A phenylalanine on a helix of the target, an Avd-like protein, sat at the heart of the binding site, with much of a nanobody's CDR2 loop gathered around it. Beside it lay a nonpolar patch, bordered by lysines, arginines and a glutamate. All structures and binding effects described here were computed, not measured, and may be mistaken.

Target sequence: MALAKDLQIYKDTFELVDKLTAMKVGFPRMYRYDLGEKMTSVALELFEYIQLANMYADNRHQYMMGFRVKFELLKTILRLCFKRKLFSEKQAADICRLTTIIGRQATAWGNSKKG

Starting nanobody: QVQLVESGGGLVQAGGSLRLSCAASGSITGIIQIGWYRQAPGKQRELVAAIMPFGVTKYADSVKGRFTISRDNAKNTVYLQMNSLKPGDTAVYYCNLRLVRNDPEYEYWGQGTQVTVSS

Co-folded model of the target and the binder:
Amino acid sequence: MALAKDLQIYKDTFELVDKLTAMKVGFPRMYRYDLGEKMTSVALELFEYIQLANMYADNRHQYMMGFRVKFELLKTILRLCFKRKLFSEKQAADICRLTTIIGRQATAWGNSKKG
Amino acid sequence: QVQLVESGGGLVQAGGSLRLSCAASGSITGIIQIGWYRQAPGKQRELVAAIMPFGVTKYADSVKGRFTISRDNAKNTVYLQMNSLKPGDTAVYYCNLRLVRNDPEYEYWGQGTQVTVSS
């Protein structure tokens, strides 16, 4: 069994979380402790699902469904942050690139046959 | 290189509808904005509708409620559904794509498609 940290979905999610954490530092104080804190908290939860899906291949589909729920919530939060102008257009484009990649990986991995 | 090809323009009576399509070719990642601008004779080119990251949409005030922008990511195609058309919507409509690659920003334009709304 591969270590979770060696999986591509883990590496891309790590890059996403790292970028979001850095960007949150620049949020105005009034948003940092509500939208900002929720953003990073939900993003960190994604690692739990990746680990569970890696450790328990027989239940991978179910864990990746849980991943999908949190991932859709994260994307909603990111949309709200962008609408509040908490991300620059270039930052938003880069984050959106990562979420697109991660979403495809999660779908493919959750649908993979007994592996 | 990216190429943008518009289609769907034409002549329509006031109150009618048209659907514009813009097919984007090439490898497209890092989209800042994709959408439609228009330019009437003697006027400056103006934004009509755009899709930004996370599905955020933007519309000119003059078209809100009448025009709907949508995107098919699988086909790299953006659509503009134009309902309740008015003579003032007569213009050449241009597809526009702004994207970022390794921090520099790039912008691409289509050739334009004519929309003419008769009274």

Residues are numbered sequentially along each chain, not by an antibody scheme. The target's phenylalanine was Phe82, and the binder's Met52, Pro53, Phe54 and Val56 all rested against it. CDR1 and CDR3 met the target at Glu89 and Lys90. Each candidate carried one swap in the binder and was compared with the reference, meaning the best design up to that point.

## Candidate 1: T29K

Thr29, in CDR1, only grazed the target's Arg97. With lysine in its place, computed binding went down sharply, and the nanobody had no reliable placement. The new positive charge may have been repelled by Arg97 and the target's nearby Arg104.

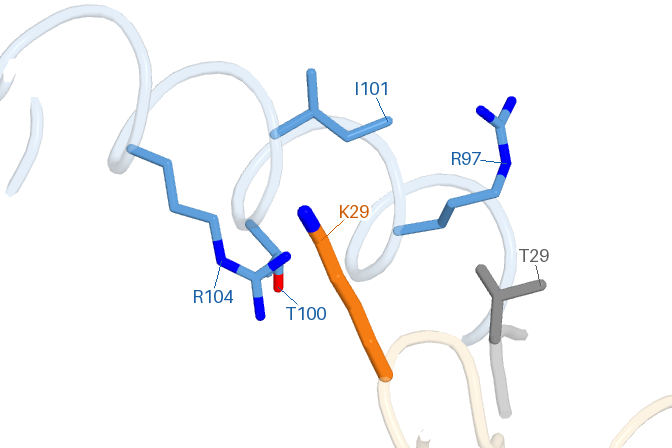
T29K laid onto the reference pose near Arg97, Thr100, Ile101 and Arg104, with the old side chain gray, the new one orange and these target residues blue. Here and below, any dashes link polar atoms that lie close in one sampled model; only those that persist from model to model count as bonds in the text.

## Candidate 2: V100E

Glutamate replaced Val100 of CDR3, which had brushed the target's Ala93. The predicted effect was negative. No dependable pose emerged, but an acid here might have sat uncomfortably close to the target's Asp94.

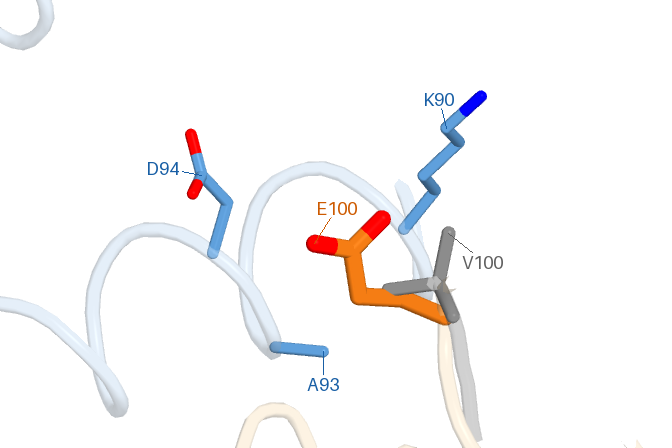
V100E beside the target's Lys90, Ala93 and Asp94.

## Candidate 3: G55S

Gly55 of CDR2 made a backbone hydrogen bond with the target's Arg79. The serine version was less likely to bind, by the model. The hydrogen bond survived, so the contacts did not explain the decline.

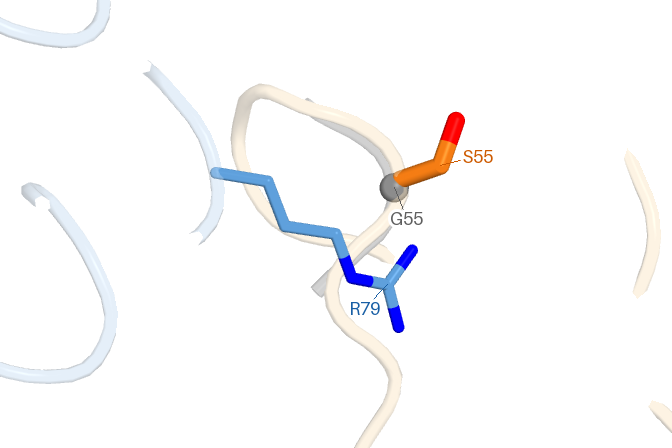
G55S with the target's Arg79.

## Candidate 4: R98N

Arg98, in CDR3, formed a salt bridge with the target's Glu89. Swapping it for asparagine was predicted to be very harmful, and the complex could not be modelled with confidence. Asparagine is short and neutral, so it probably offered neither the reach nor the charge to pair with the glutamate.

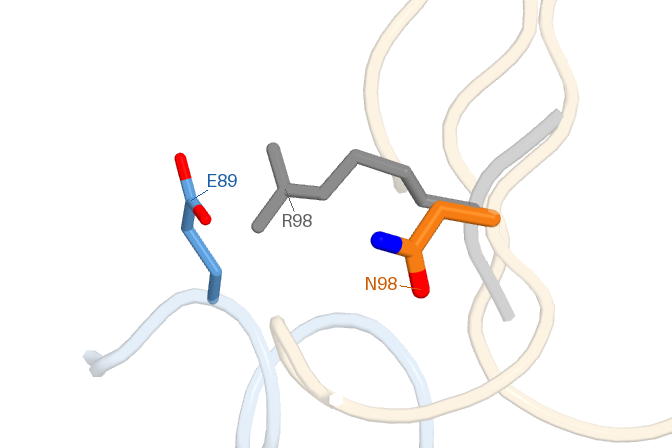
R98N laid onto the reference pose, with the target's Glu89.

## Candidate 5: I32V

Ile32 of CDR1 lay against that same Glu89, and valine shortened it by one carbon. Computed binding fell steeply, leaving no trustworthy pose. Glutamate has a nonpolar stem beneath its charged tip, and the full isoleucine may have been needed to cover it.

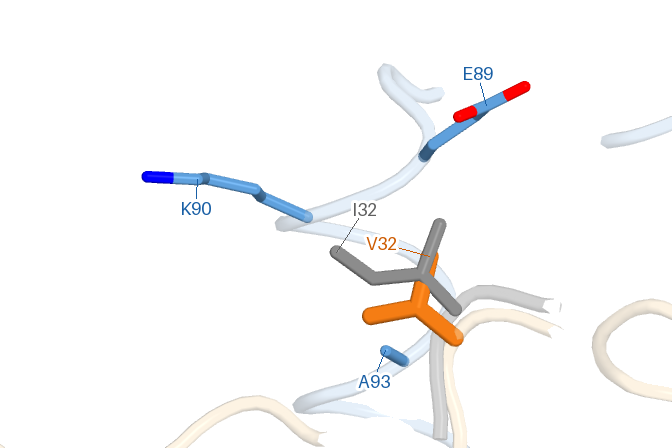
I32V near the target's Glu89, Lys90 and Ala93.

## Candidate 6: D103E

Asp103 of CDR3, which shared a backbone hydrogen bond with the target's Lys90, became glutamate. The swap was predicted to be helpful, and this candidate replaced the starting design as the reference.

The hydrogen bond remained, and over in CDR2, Phe54 gained a contact with the target's Phe87. Glutamate carries the same charge on a longer arm, which may have suited the lysine's positive charge while letting the nanobody settle a little differently.

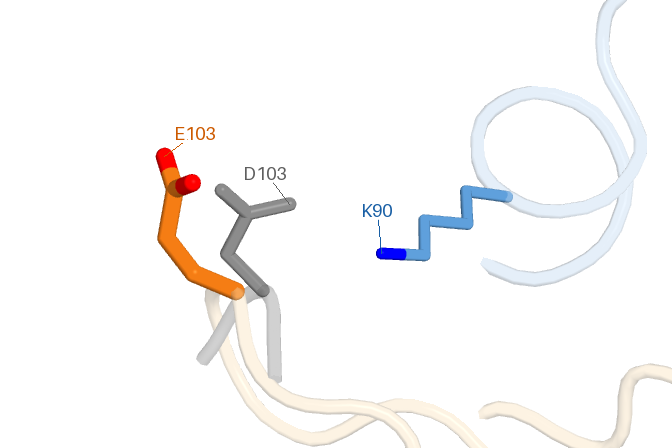
D103E with the target's Lys90.

## Candidate 7: V100L

In the new reference, the binder's Val100 rested on the target's Lys90. Enlarging it to leucine sent computed binding down. Leucine touched both Lys90 and Asp94 of the target, and the binder's Pro53 picked up the target's Ala93, but the hydrogen bond from the binder's Glu103 to Lys90 disappeared. The extra bulk may have nudged CDR3 aside, costing more than the added contacts returned.

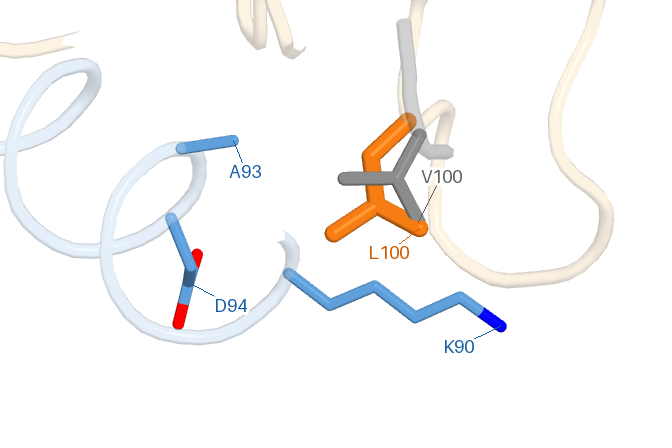
V100L among the target's Lys90, Ala93 and Asp94.

## Candidate 8: P53V

Pro53 of CDR2 nestled against the target's Phe82, Ala92 and Cys96. Valine there had a strongly negative predicted effect. It touched the same residues, yet the binder's Glu103 lost its hydrogen bond to Lys90. Proline's ring restricts the backbone, so its likely contribution was a loop shape that positioned the rest of the nanobody.

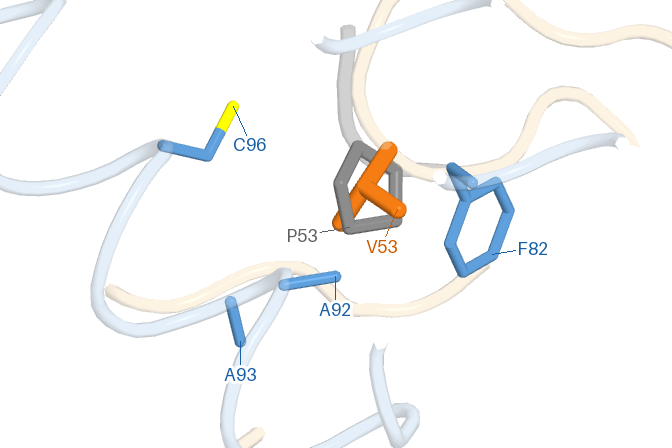
P53V with the target's Phe82, Ala92, Ala93 and Cys96.

## Candidate 9: F54V

Phe54 of CDR2 was surrounded by the target's Leu78, Arg79, Phe82, Phe87, Ala92, Ile95 and Cys96. Cut back to valine, it gave a nanobody far less likely to bind, by the model, with no convincing pose. A small branched side chain presumably left most of this largely hydrophobic pocket empty.

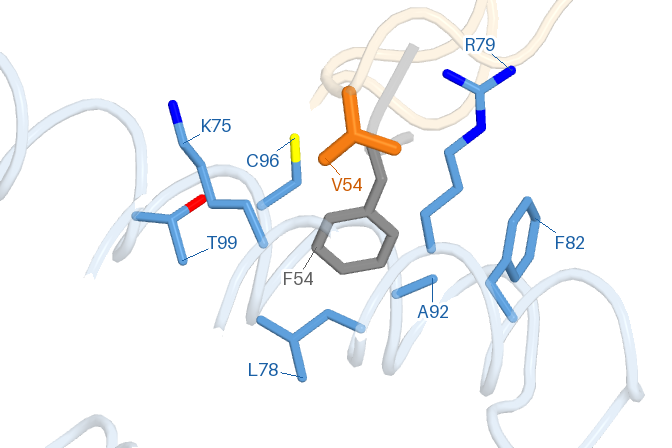
F54V laid onto the reference pose, with the target's Lys75, Leu78, Arg79, Phe82, Ala92, Cys96 and Thr99.

## Candidate 10: I31A

Ile31, in CDR1, made only glancing contact with the target's Ala93. Alanine was predicted to be harmful. The light touch persisted, and the binder's Thr29 and Pro53 gained contacts with the target's Thr100 and Ala93, respectively. However, the binder's Val56 left the target's Lys83, and the Glu103 hydrogen bond to Lys90 broke. Such scattered changes suggested that isoleucine helped support the binder's loops.

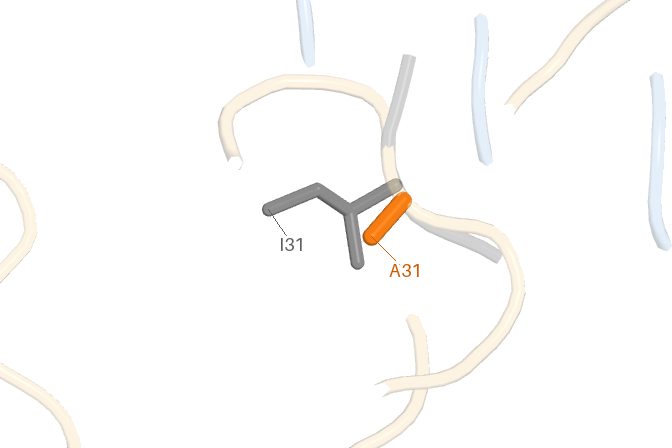
I31A, with no target residue close enough to draw.

## Candidate 11: E105K

This swap reversed the charge of Glu105 in CDR3, which had lain against the target's Lys90. Computed binding dropped a long way. The new lysine found no lasting partner on the target, and the binder's Glu103 no longer bonded to Lys90. Repulsion between the two lysines was a plausible cause.

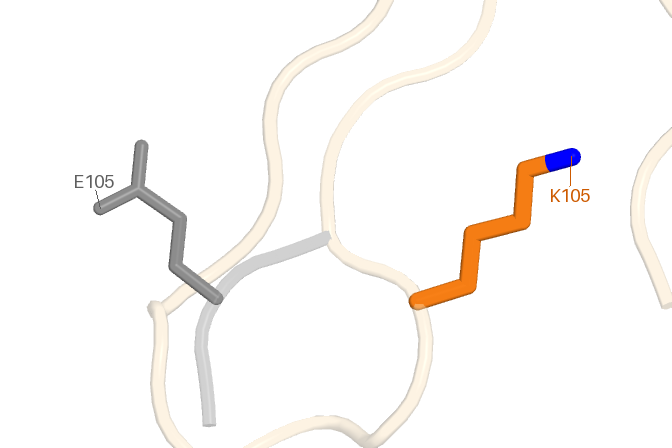
E105K, with the old binder laid onto the new pose and no target residue near enough to draw.

## Candidate 12: F54L

Leucine took the place of the binder's Phe54, in the pocket beside the target's Phe82. The predicted effect was severely negative, and the model could not place the nanobody reliably. Leucine is hydrophobic and larger than valine, so the two swaps together suggested that the pocket called for the size and flat face of an aromatic ring.

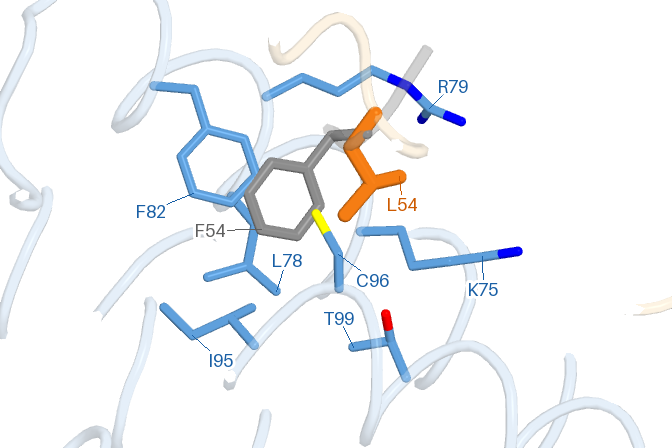
F54L with the target's Lys75, Leu78, Arg79, Phe82, Ile95, Cys96 and Thr99.

## Candidate 13: I31L

The binder's Ile31, at the fringe of the target's Ala93, was changed to its isomer leucine. By the model, this candidate was much less likely to bind. It adopted a different pose, with Leu31 against the target's Glu48 and Leu52, away from the original site. As with alanine, the result hinted that isoleucine's particular shape helped organize CDR1.

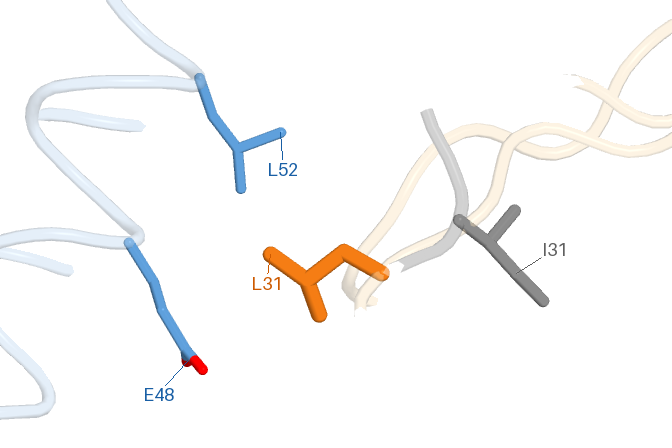
I31L, with the old binder laid onto the new pose, near the target's Glu48 and Leu52.

## Candidate 14: N102D

Asn102 of CDR3 had no consistent contact with the target. Converting it to aspartate was predicted to do considerable harm. The aspartate just reached the target's Lys90, while the binder lost both the Val56 contact with Lys83 and the Glu103 hydrogen bond. A second acid directly beside Glu103 may have distorted the loop, despite the attraction a nearby lysine could offer.

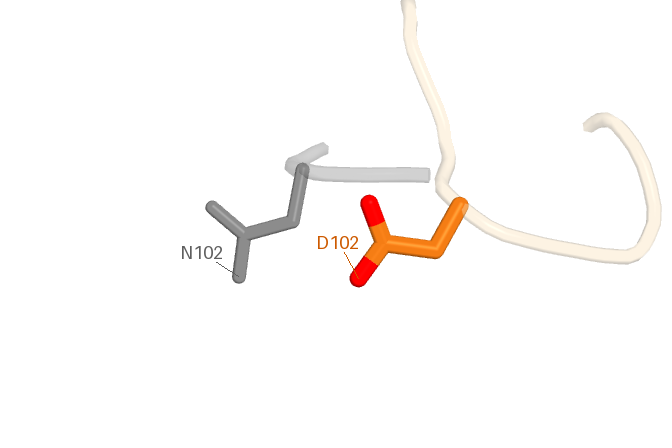
N102D, with the old binder laid onto the new pose and no target residue within drawing range.

## Candidate 15: I32E

Glutamate was put in place of the binder's Ile32, which leaned on the target's Glu89. Computed binding plunged, and no credible pose remained. The swap probably both removed a nonpolar contact and set two negative charges side by side.

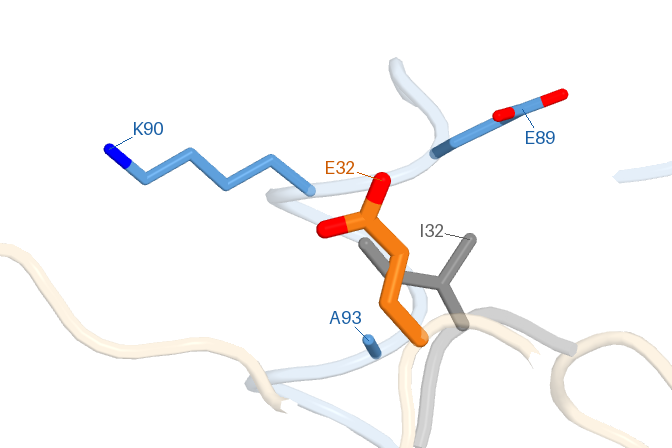
I32E near the target's Glu89, Lys90 and Ala93.

## Candidate 16: G30A

Gly30, in CDR1, skimmed the target's Ala93 and Arg97, and alanine added a methyl group to it. The predicted effect was positive, and this candidate, which also carried D103E, became the reference.

Ala30 now sat snugly against both target residues. They lie about one helical turn apart, and the methyl probably filled a small gap between Ala93 and the nonpolar stem of Arg97. Alanine may also have made the loop less flexible.

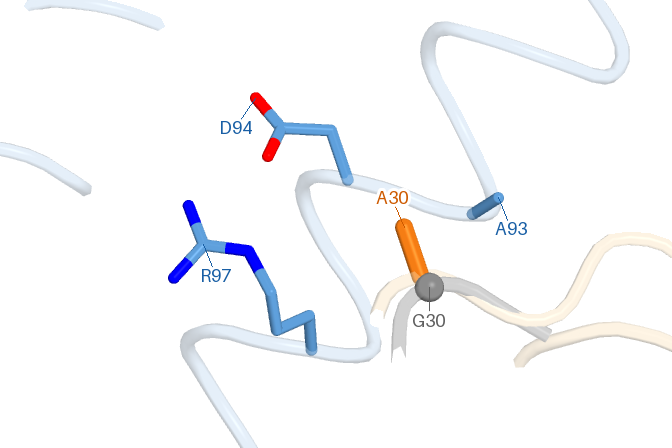
G30A with the target's Ala93, Asp94 and Arg97.

## Candidate 17: I32L

The binder's Ile32, still against the target's Glu89, became leucine. This was predicted to be highly harmful. Leucine kept the contact and the binder's Pro53 gained one with the target's Ala93, but CDR3 lost both the Arg98 salt bridge and the Glu103 hydrogen bond. Taken with the valine and glutamate results, this suggested that isoleucine's length and branching together helped align Glu89 with Arg98.

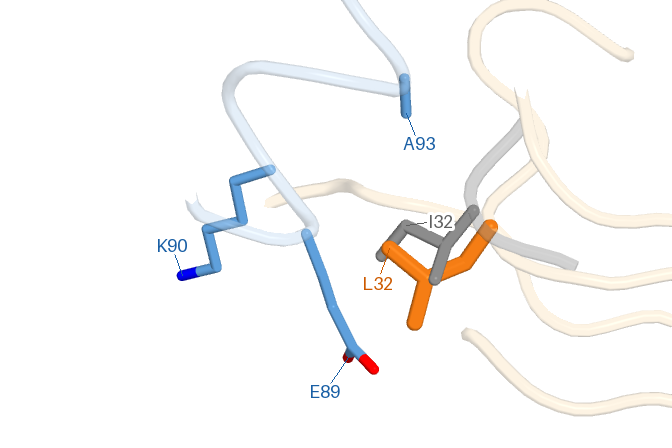
I32L beside the target's Glu89, Lys90 and Ala93.

## Candidate 18: V100P

Proline replaced the binder's Val100, which rested on the target's Lys90. The model made this nanobody far less likely to bind and gave it no firm placement. Proline lacks a backbone NH and permits few conformations, so it may have bent CDR3 out of shape.

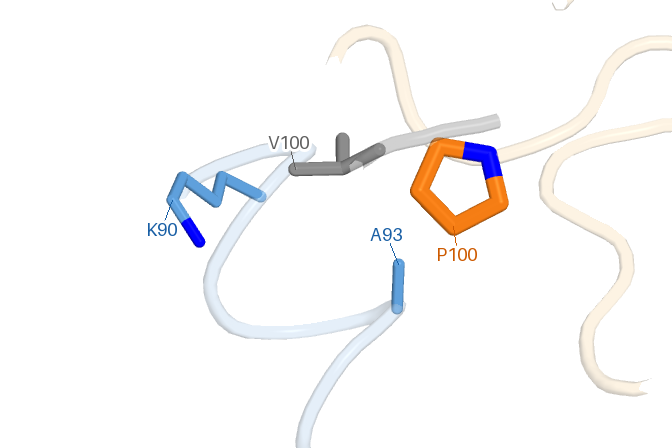
V100P with the target's Lys90 and Ala93.

## Candidate 19: G55D

The binder's Gly55, hydrogen bonded through the backbone to the target's Arg79, became aspartate. The swap was predicted to be harmless but brought no clear gain, so the reference kept its glycine. The hydrogen bond held, and no salt bridge appeared. Attraction to the arginine might have offset a cost of losing glycine that neutral serine could not, though the contacts did not distinguish the two.

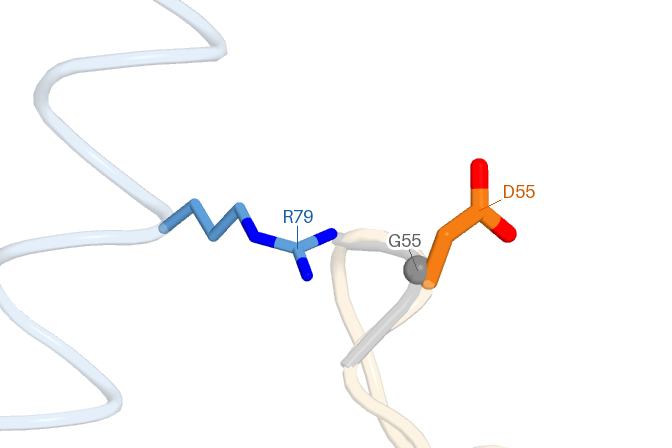
G55D with the target's Arg79.

## The final design

The best design overall was candidate 16, which combined G30A with D103E. By the model it was far more likely to bind than the starting nanobody, although confidence in its predicted interface was only moderate.

Final nanobody: QVQLVESGGGLVQAGGSLRLSCAASGSITAIIQIGWYRQAPGKQRELVAAIMPFGVTKYADSVKGRFTISRDNAKNTVYLQMNSLKPGDTAVYYCNLRLVRNEPEYEYWGQGTQVTVSS

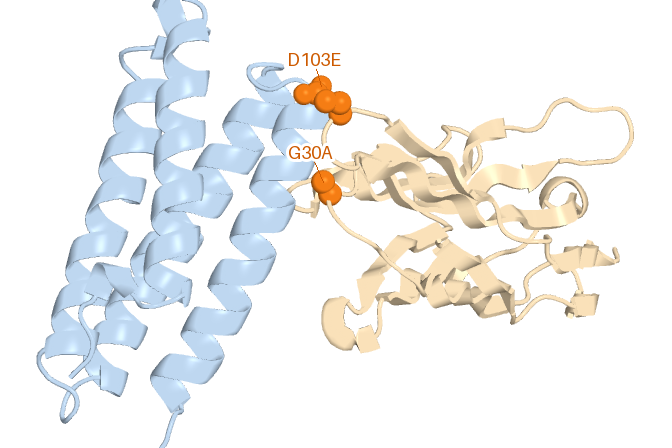
The whole final complex, with the target pale blue, the binder pale orange and the side chains changed by G30A and D103E as orange spheres.

## What the target wanted

The predictions favored an aromatic anchor in CDR2, with Phe54 in the pocket beside the target's Phe82 and a rigid Pro53 next to it. The binder's Met52 and Val56 also covered Phe82, but were never varied. Binder position 55 kept its backbone bond to the target's Arg79 with each residue tried, and glycine or aspartate did better than serine.

At the charged edge of the site, the predictions favored the binder's Ile32 and Arg98 against the target's Glu89, and its Val100, Glu103 and Glu105 around the target's Lys90. In CDR1, alanine was preferred to glycine at position 30, facing the target's Ala93 and Arg97.

The swaps to avoid, by the model, were smaller aliphatic residues at binder position 54, and charges placed near like charges, as in T29K, I32E, V100E, N102D and E105K. Even conservative swaps at the binder's Ile31, Ile32 and Val100 lowered computed binding. Extra contacts did not compensate when the hydrogen bond to the target's Lys90 was lost.